The starting design was a helical minibinder of 73 residues that laid its first and third helices against the strands of its target, small ribosomal subunit protein uS8c.

Target sequence: MITDPIADILTRIRNSIARKHPFVILPLTKYAKIFAKILLDEGYILTVDEQFNENKKILILFLKYKYENKQKVSIFTSLKRISRPGLRVYINHKNIPYVLGGMGIAIISTSQGIFSDRKARQLNLGGELLCTIW

Starting binder: DEDLTEEDYEELVRLFMRLFAEIRAMRRNGASRREIADYIERFIDENAEKISRQVSKAVLRELVDALLGVRRQ

In silico complex, binder last:
Amino acid sequence: MITDPIADILTRIRNSIARKHPFVILPLTKYAKIFAKILLDEGYILTVDEQFNENKKILILFLKYKYENKQKVSIFTSLKRISRPGLRVYINHKNIPYVLGGMGIAIISTSQGIFSDRKARQLNLGGELLCTIW
Amino acid sequence: DEDLTEEDYEELVRLFMRLFAEIRAMRRNGASRREIADYIERFIDENAEKISRQVSKAVLRELVDALLGVRRQ
Repeated sequence: MITDPIADILTRIRNSIARKHPFVILPLTKYAKIFAKILLDEGYILTVDEQFNENKKILILFLKYKYENKQKVSIFTSLKRISRPGLRVYINHKNIPYVLGGMGIAIISTSQGIFSDRKARQLNLGGELLCTIW
Repeated sequence: DEDLTEEDYEELVRLFMRLFAEIRAMRRNGASRREIADYIERFIDENAEKISRQVSKAVLRELVDALLGVRRQ
């Protein structure tokens, strides 16, 4: 049983980045789809593909890298789980943080869905601060 | 590899996206798992140089197993 599916997604992404893999394979779940969409829209990943086979559906995220001084470098610097089972963190829309001065993102669970900090501000929605990414 | 560029990486990603699109089309048209597996093998063989420069055999096997639905122990 996975007690923190969001933490699991972040861990899988971190592991793939550490090994400089081109992709991350995730089970096709509601959380995975939403996270992938936010990451794609914010420019952290190149593309997302959904595949199914006779047994299950999977989500494949193609990671983004850049070359600096002829070295392949991840776009991601930090993927941090903030609110977790046993210690939830809630914020109102006026206190939505700017991650790295706006260079990164926060992902927030609101009454109307899971959104980036940018989208949550536009909608004037606060909620549970799930994670930060930069 | 030492001389790889961002463009080389993006070409690889586009290559895999074409593979994925063809697999979806084959499944839509009723292709068997065996037919899809044969296609994937041919695809890998035809693009071996581009793939091997950036994707280890272990990672490639993991992707293929996921696409075909093979459960590993």

All structures and effects described here were computed, not measured, by predicting each complex and scoring its interface.

On binder helix 1, Tyr9 hydrogen-bonded to the backbone of target Pro22 and Leu63, while Val13, Phe16, Met17 and Phe20 gathered around target Phe62. Further along, binder Arg24 and Arg27 met target Asp49 and Gln51, respectively. On helix 3, binder Val59, Leu63 and Ala66 covered the patch formed by target Phe23 and Ile25.

## Round 1: E62Q

The mutation E62Q scored level with the starting design, which remained the running best. On helix 3, glutamine rested against target Ile25 as glutamate had, suggesting that this contact needed no charge. A new salt bridge between binder Asp3 and target Lys70 brought no net benefit.

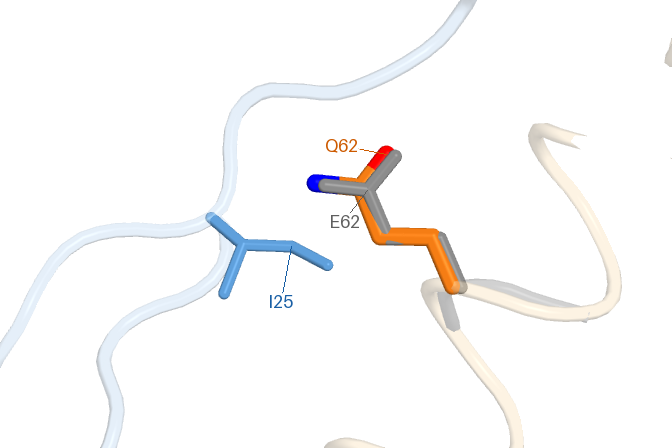
E62Q beside target Ile25, with the old side chain in gray, the new one in orange and the target in blue. Throughout, dashed lines are the polar contacts of just the one model drawn; a bond that most other predictions lack is treated as absent in the text.

## Round 2: R24A

R24A scored far below the running best. Arginine on helix 1 had formed a salt bridge with target Asp49, whereas the short, uncharged alanine made no lasting contact. Binder Met17 also came away from target Phe62. Losing the charge pair was probably the main cost.

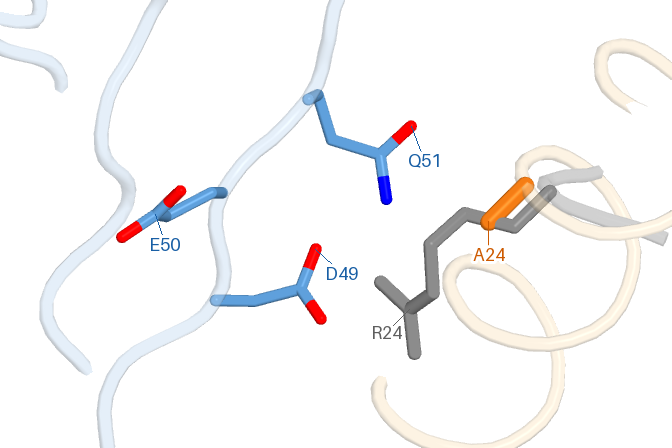
R24A with target Asp49, Glu50 and Gln51.

## Round 3: S56E

The calculation favored S56E, which became the running best. Neither serine nor glutamate at this loop position held a contact with the target. Elsewhere, binder Arg24 gained a hydrogen bond to the backbone of target Glu50, so the benefit may have been indirect.

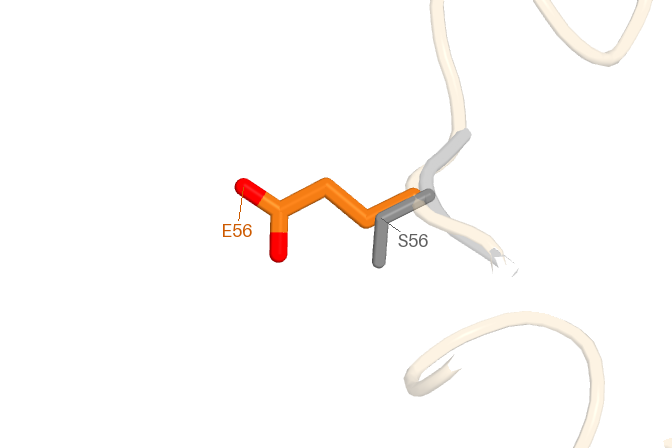
S56E, with no target residue near enough to draw.

## Round 4: E62Q

Tried again with Glu56 in place, E62Q tied with the running best and was not kept. Glutamate had leaned on target Ile25, and glutamine only grazed it. That loosening made no evident difference, so the contact seemed to matter little.

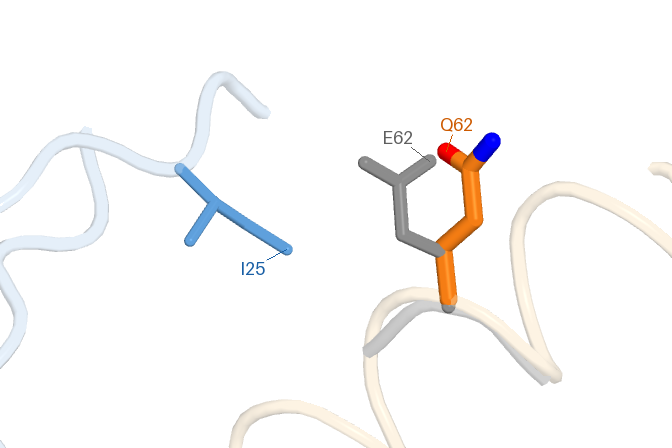
E62Q next to target Ile25.

## Round 5: R33Q

R33Q underperformed in silico. Arg33, on binder helix 2, had started out in a salt bridge with target Glu54 but only brushed it in the running best, as did glutamine. The positive charge may still have offered a longer-range attraction that a neutral amide could not.

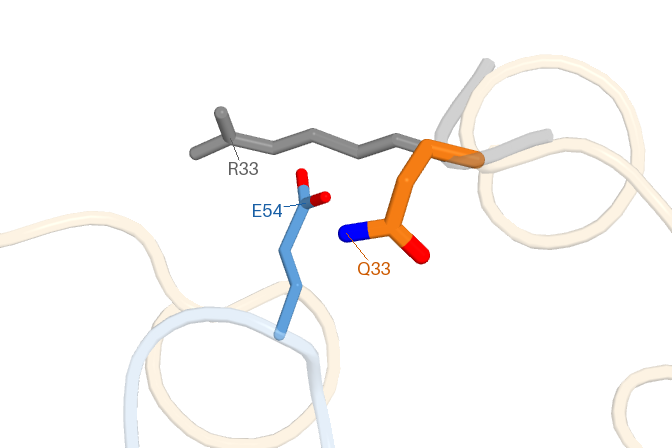
R33Q with target Glu54.

## Round 6: F20P

F20P was strongly disfavored by the calculation. Binder Phe20 had lain against target Asp49, Ile60 and Phe62, with its backbone hydrogen-bonded to target Gln51. With proline, the binder could not be placed reliably. Proline both removes the ring and tends to break helices, and either could have been responsible.

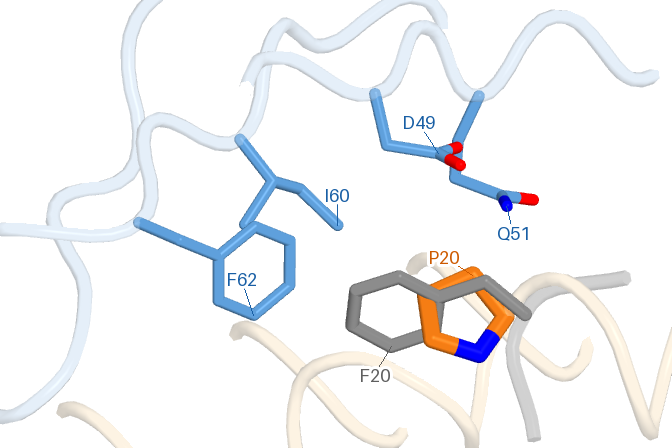
F20P with target Asp49, Gln51, Ile60 and Phe62.

## Round 7: L63M

With L63M, the design scored below the running best. Leucine and methionine both reached from helix 3 to target Phe23, so the contacts did not explain the drop. Branched leucine may have fitted the ring better than the more flexible methionine.

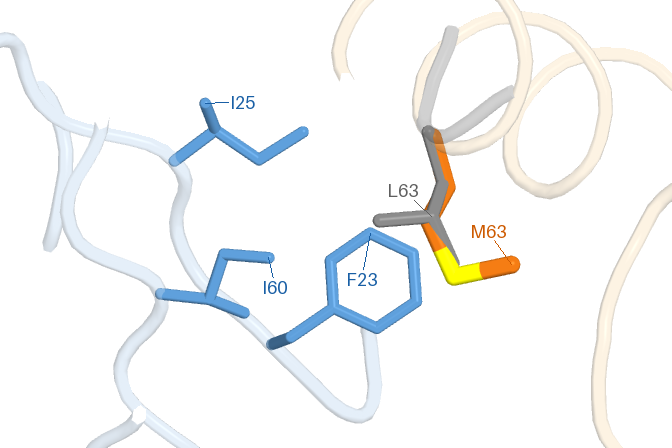
L63M with target Phe23, Ile25 and Ile60.

## Round 8: E6P

The calculation disfavored E6P. Proline kept glutamate's contact with target Tyr67, early in helix 1, but the surrounding interface shifted. Binder Leu12 and Val55 gained contact with target Pro22, and binder Phe16 with target Phe23, while binder Tyr9 and Met17 lost target Tyr67 and Asp49, respectively. The gains apparently did not offset those losses or the missing glutamate.

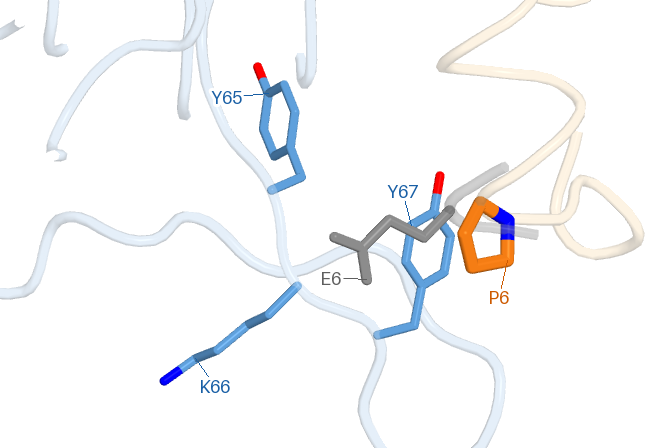
E6P with target Tyr65, Lys66 and Tyr67.

## Round 9: F20K

F20K underperformed by a wide margin in silico, and no dependable arrangement of the complex emerged. Lysine suits helices, so helix breaking alone could not account for both results at this position. More likely, target Ile60 and Phe62 needed the broad nonpolar ring that both mutations removed.

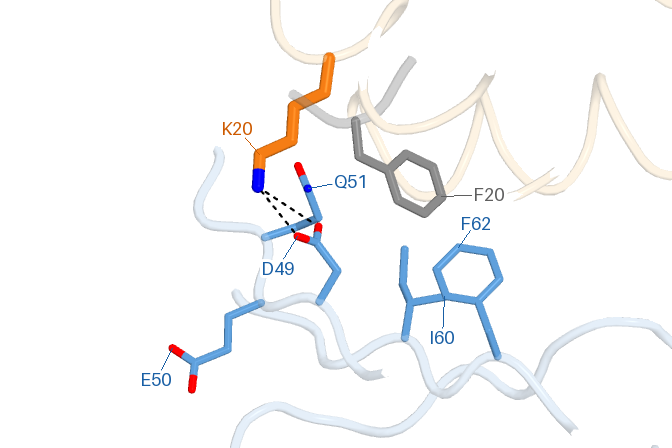
F20K with target Asp49, Glu50, Gln51, Ile60 and Phe62.

## Round 10: I23N

The I23N design scored far below the running best. Isoleucine on helix 1 had only skimmed target Gln51, whereas asparagine hydrogen-bonded to it. Binder Asp3 also gained a salt bridge to target Lys20, binder Phe16 a contact with target Phe23, and binder Gln54 a hydrogen bond to target Lys72.

However, binder Tyr9 lost its hydrogen bond to target Pro22 and its packing against target Leu46 and Tyr67. Isoleucine may have supported the binder's own hydrophobic core, a role that extra polar contacts would not replace.

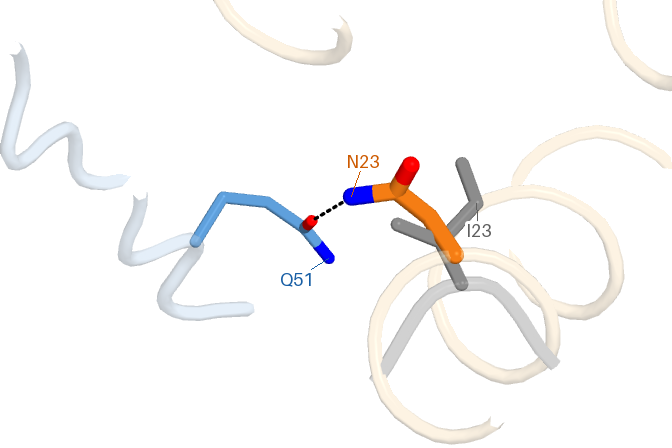
I23N beside target Gln51.

## Round 11: R24K

R24K outperformed the running best in silico and was carried forward with S56E. Lysine preserved arginine's salt bridge to target Asp49 and its hydrogen bond to the backbone of target Glu50, and added packing against target Gln51. Together with the alanine result, this suggested that positive charge mattered here and that the slimmer lysine fitted better.

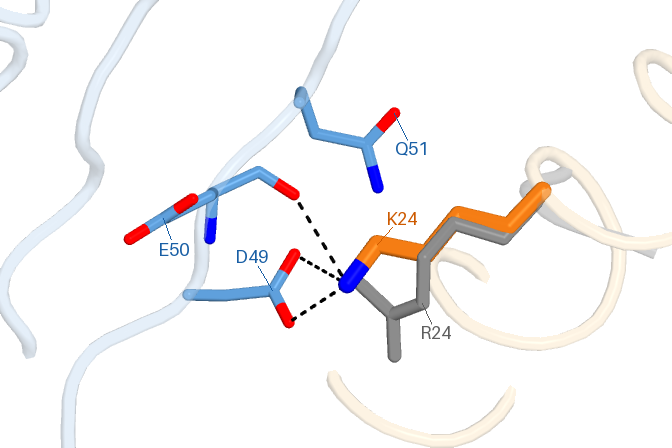
R24K with target Asp49, Glu50 and Gln51.

## Round 12: M17R

M17R scored below the new running best. Methionine on helix 1 had touched target Thr47, Asp49 and Phe62. Arginine kept Thr47 and Phe62 but lost Asp49 despite their opposite charges, and binder Tyr9 stopped packing against target Leu63. A nonpolar side chain seemed better suited beside the target's aromatic ring.

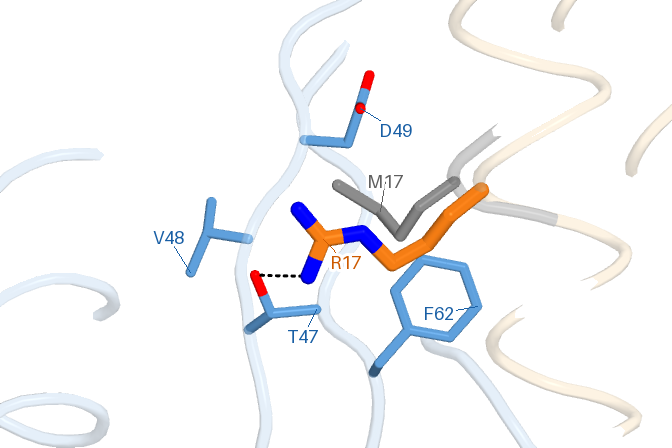
M17R with target Thr47, Val48, Asp49 and Phe62.

## Round 13: E6K

The charge reversal E6K was disfavored by the calculation. Lysine still lay against target Tyr67, but binder Tyr9 lost its packing with target Leu63. Since proline had also fallen short, glutamate itself may have been useful, perhaps because negative charge stabilizes the start of a helix.

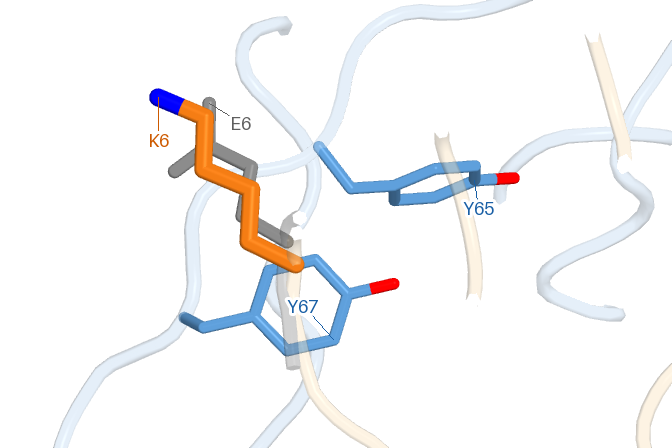
E6K with target Tyr65 and Tyr67.

## Round 14: T5I

In silico, T5I underperformed the running best. Threonine, in the loop before helix 1, had hardly reached target Tyr67. Isoleucine settled against target Tyr67 and Lys70, and binder Glu2 also met that tyrosine. Binder Tyr9, though, lost packing with target Leu63 and Lys72, which may have outweighed these peripheral gains.

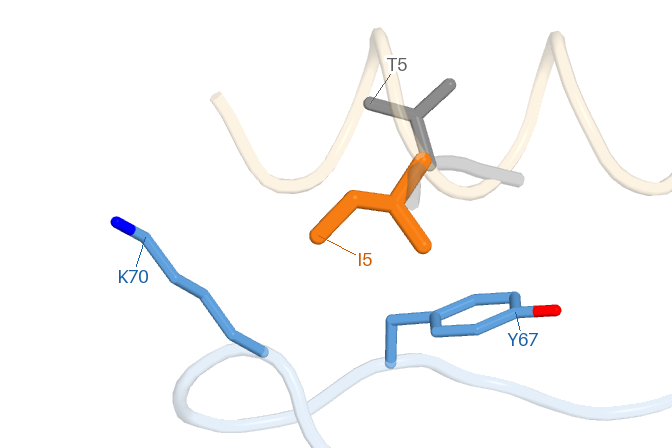
T5I with target Tyr67 and Lys70.

## Round 15: L68T

L68T scored below the running best. Both side chains on helix 3 made only glancing contact with target Asn53. Binder Phe16 and Val55 picked up target Phe23 and Pro22, respectively, while binder Tyr9 and Met17 let go of target Leu46 and Asp49. Threonine, a poorer helix former, may have altered how the binder sat.

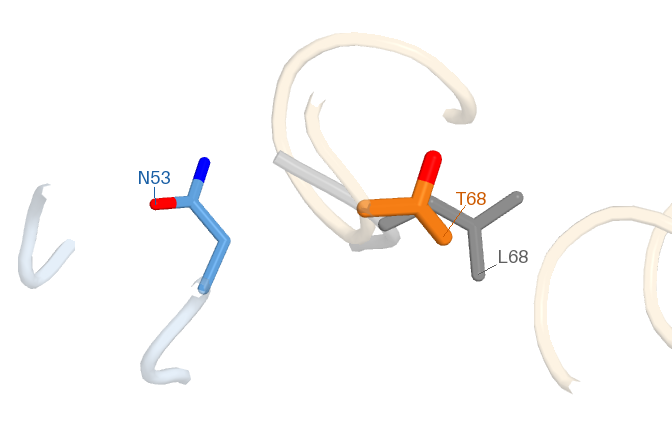
L68T beside target Asn53.

## Round 16: Q54L

The calculation heavily disfavored Q54L. At the end of helix 2, glutamine's faint contact with target Tyr67 disappeared with leucine, and binder Tyr9 parted from target Lys72. These modest changes did not readily explain so large a drop.

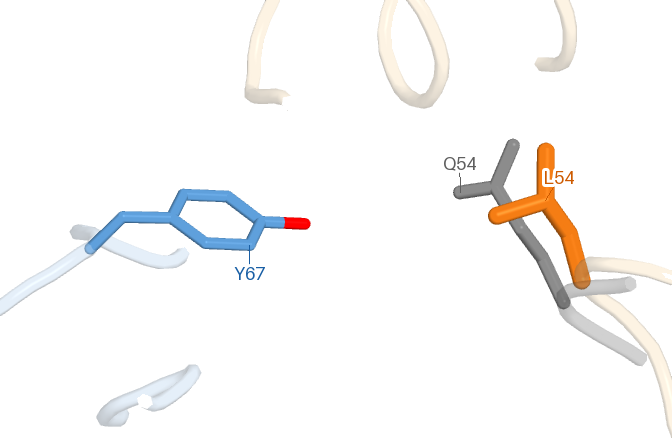
Q54L with target Tyr67.

## Round 17: L63M

Repeated with Lys24 present, L63M again underperformed in silico. Methionine once more kept leucine's contact with target Phe23. The same outcome in two backgrounds supported a preference for leucine's shape.

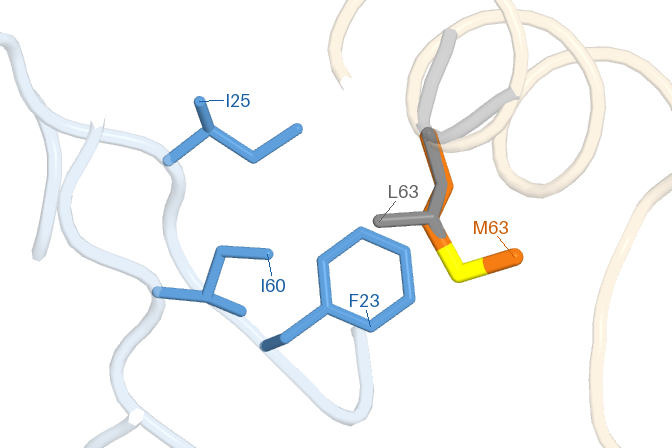
L63M near target Phe23, Ile25 and Ile60.

## Round 18: L12F

L12F scored above the running best and was kept. Leucine on helix 1 had made no lasting target contact, but phenylalanine reached target Pro22, and aromatic rings often stack well on proline. Binder Val55 also gained target Pro22 and Phe23, and binder Leu63 gained target Ile60, although binder Arg27 lost its packing with target Phe52. The wider nonpolar contact was the likely benefit.

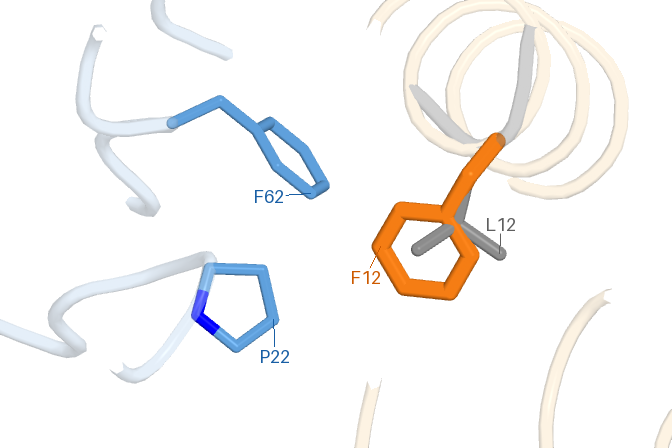
L12F with target Pro22 and Phe62.

## The resulting design

The best design overall combined S56E, R24K and L12F. It scored far above the start, and its interface was predicted with confidence.

Final binder: DEDLTEEDYEEFVRLFMRLFAEIKAMRRNGASRREIADYIERFIDENAEKISRQVEKAVLRELVDALLGVRRQ

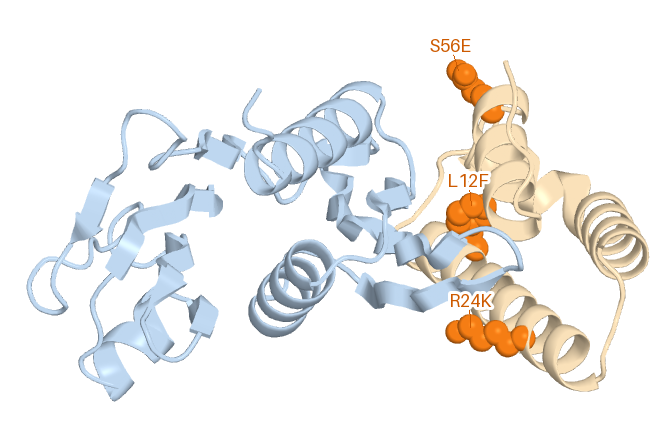
The final complex, with the target in pale blue, the binder in pale orange and the side chains changed from the start as orange spheres.

The predictions favored a binder that covered the target's strands with nonpolar side chains. Around target Ile60 and Phe62, that meant an aromatic ring at binder position 20 and methionine at 17. Target Pro22 was best served by phenylalanine at 12, and target Phe23 by leucine at 63. Binder Tyr9 was never mutated, but its backbone-directed hydrogen bonds and broad packing looked central, and many disfavored mutations disturbed it.

Among polar positions, the predictions favored a positive charge at binder position 24, preferably lysine, facing target Asp49. They also preferred binder Glu6, Arg33 and Glu56, while position 62 accepted glutamate or glutamine. They argued against proline in helix 1, positive charge at 6, 17 or 20, and new peripheral contacts made at the expense of Tyr9. Binder Thr5, Ile23, Gln54 and Leu68 scarcely met the target, yet changing their polarity was disfavored too.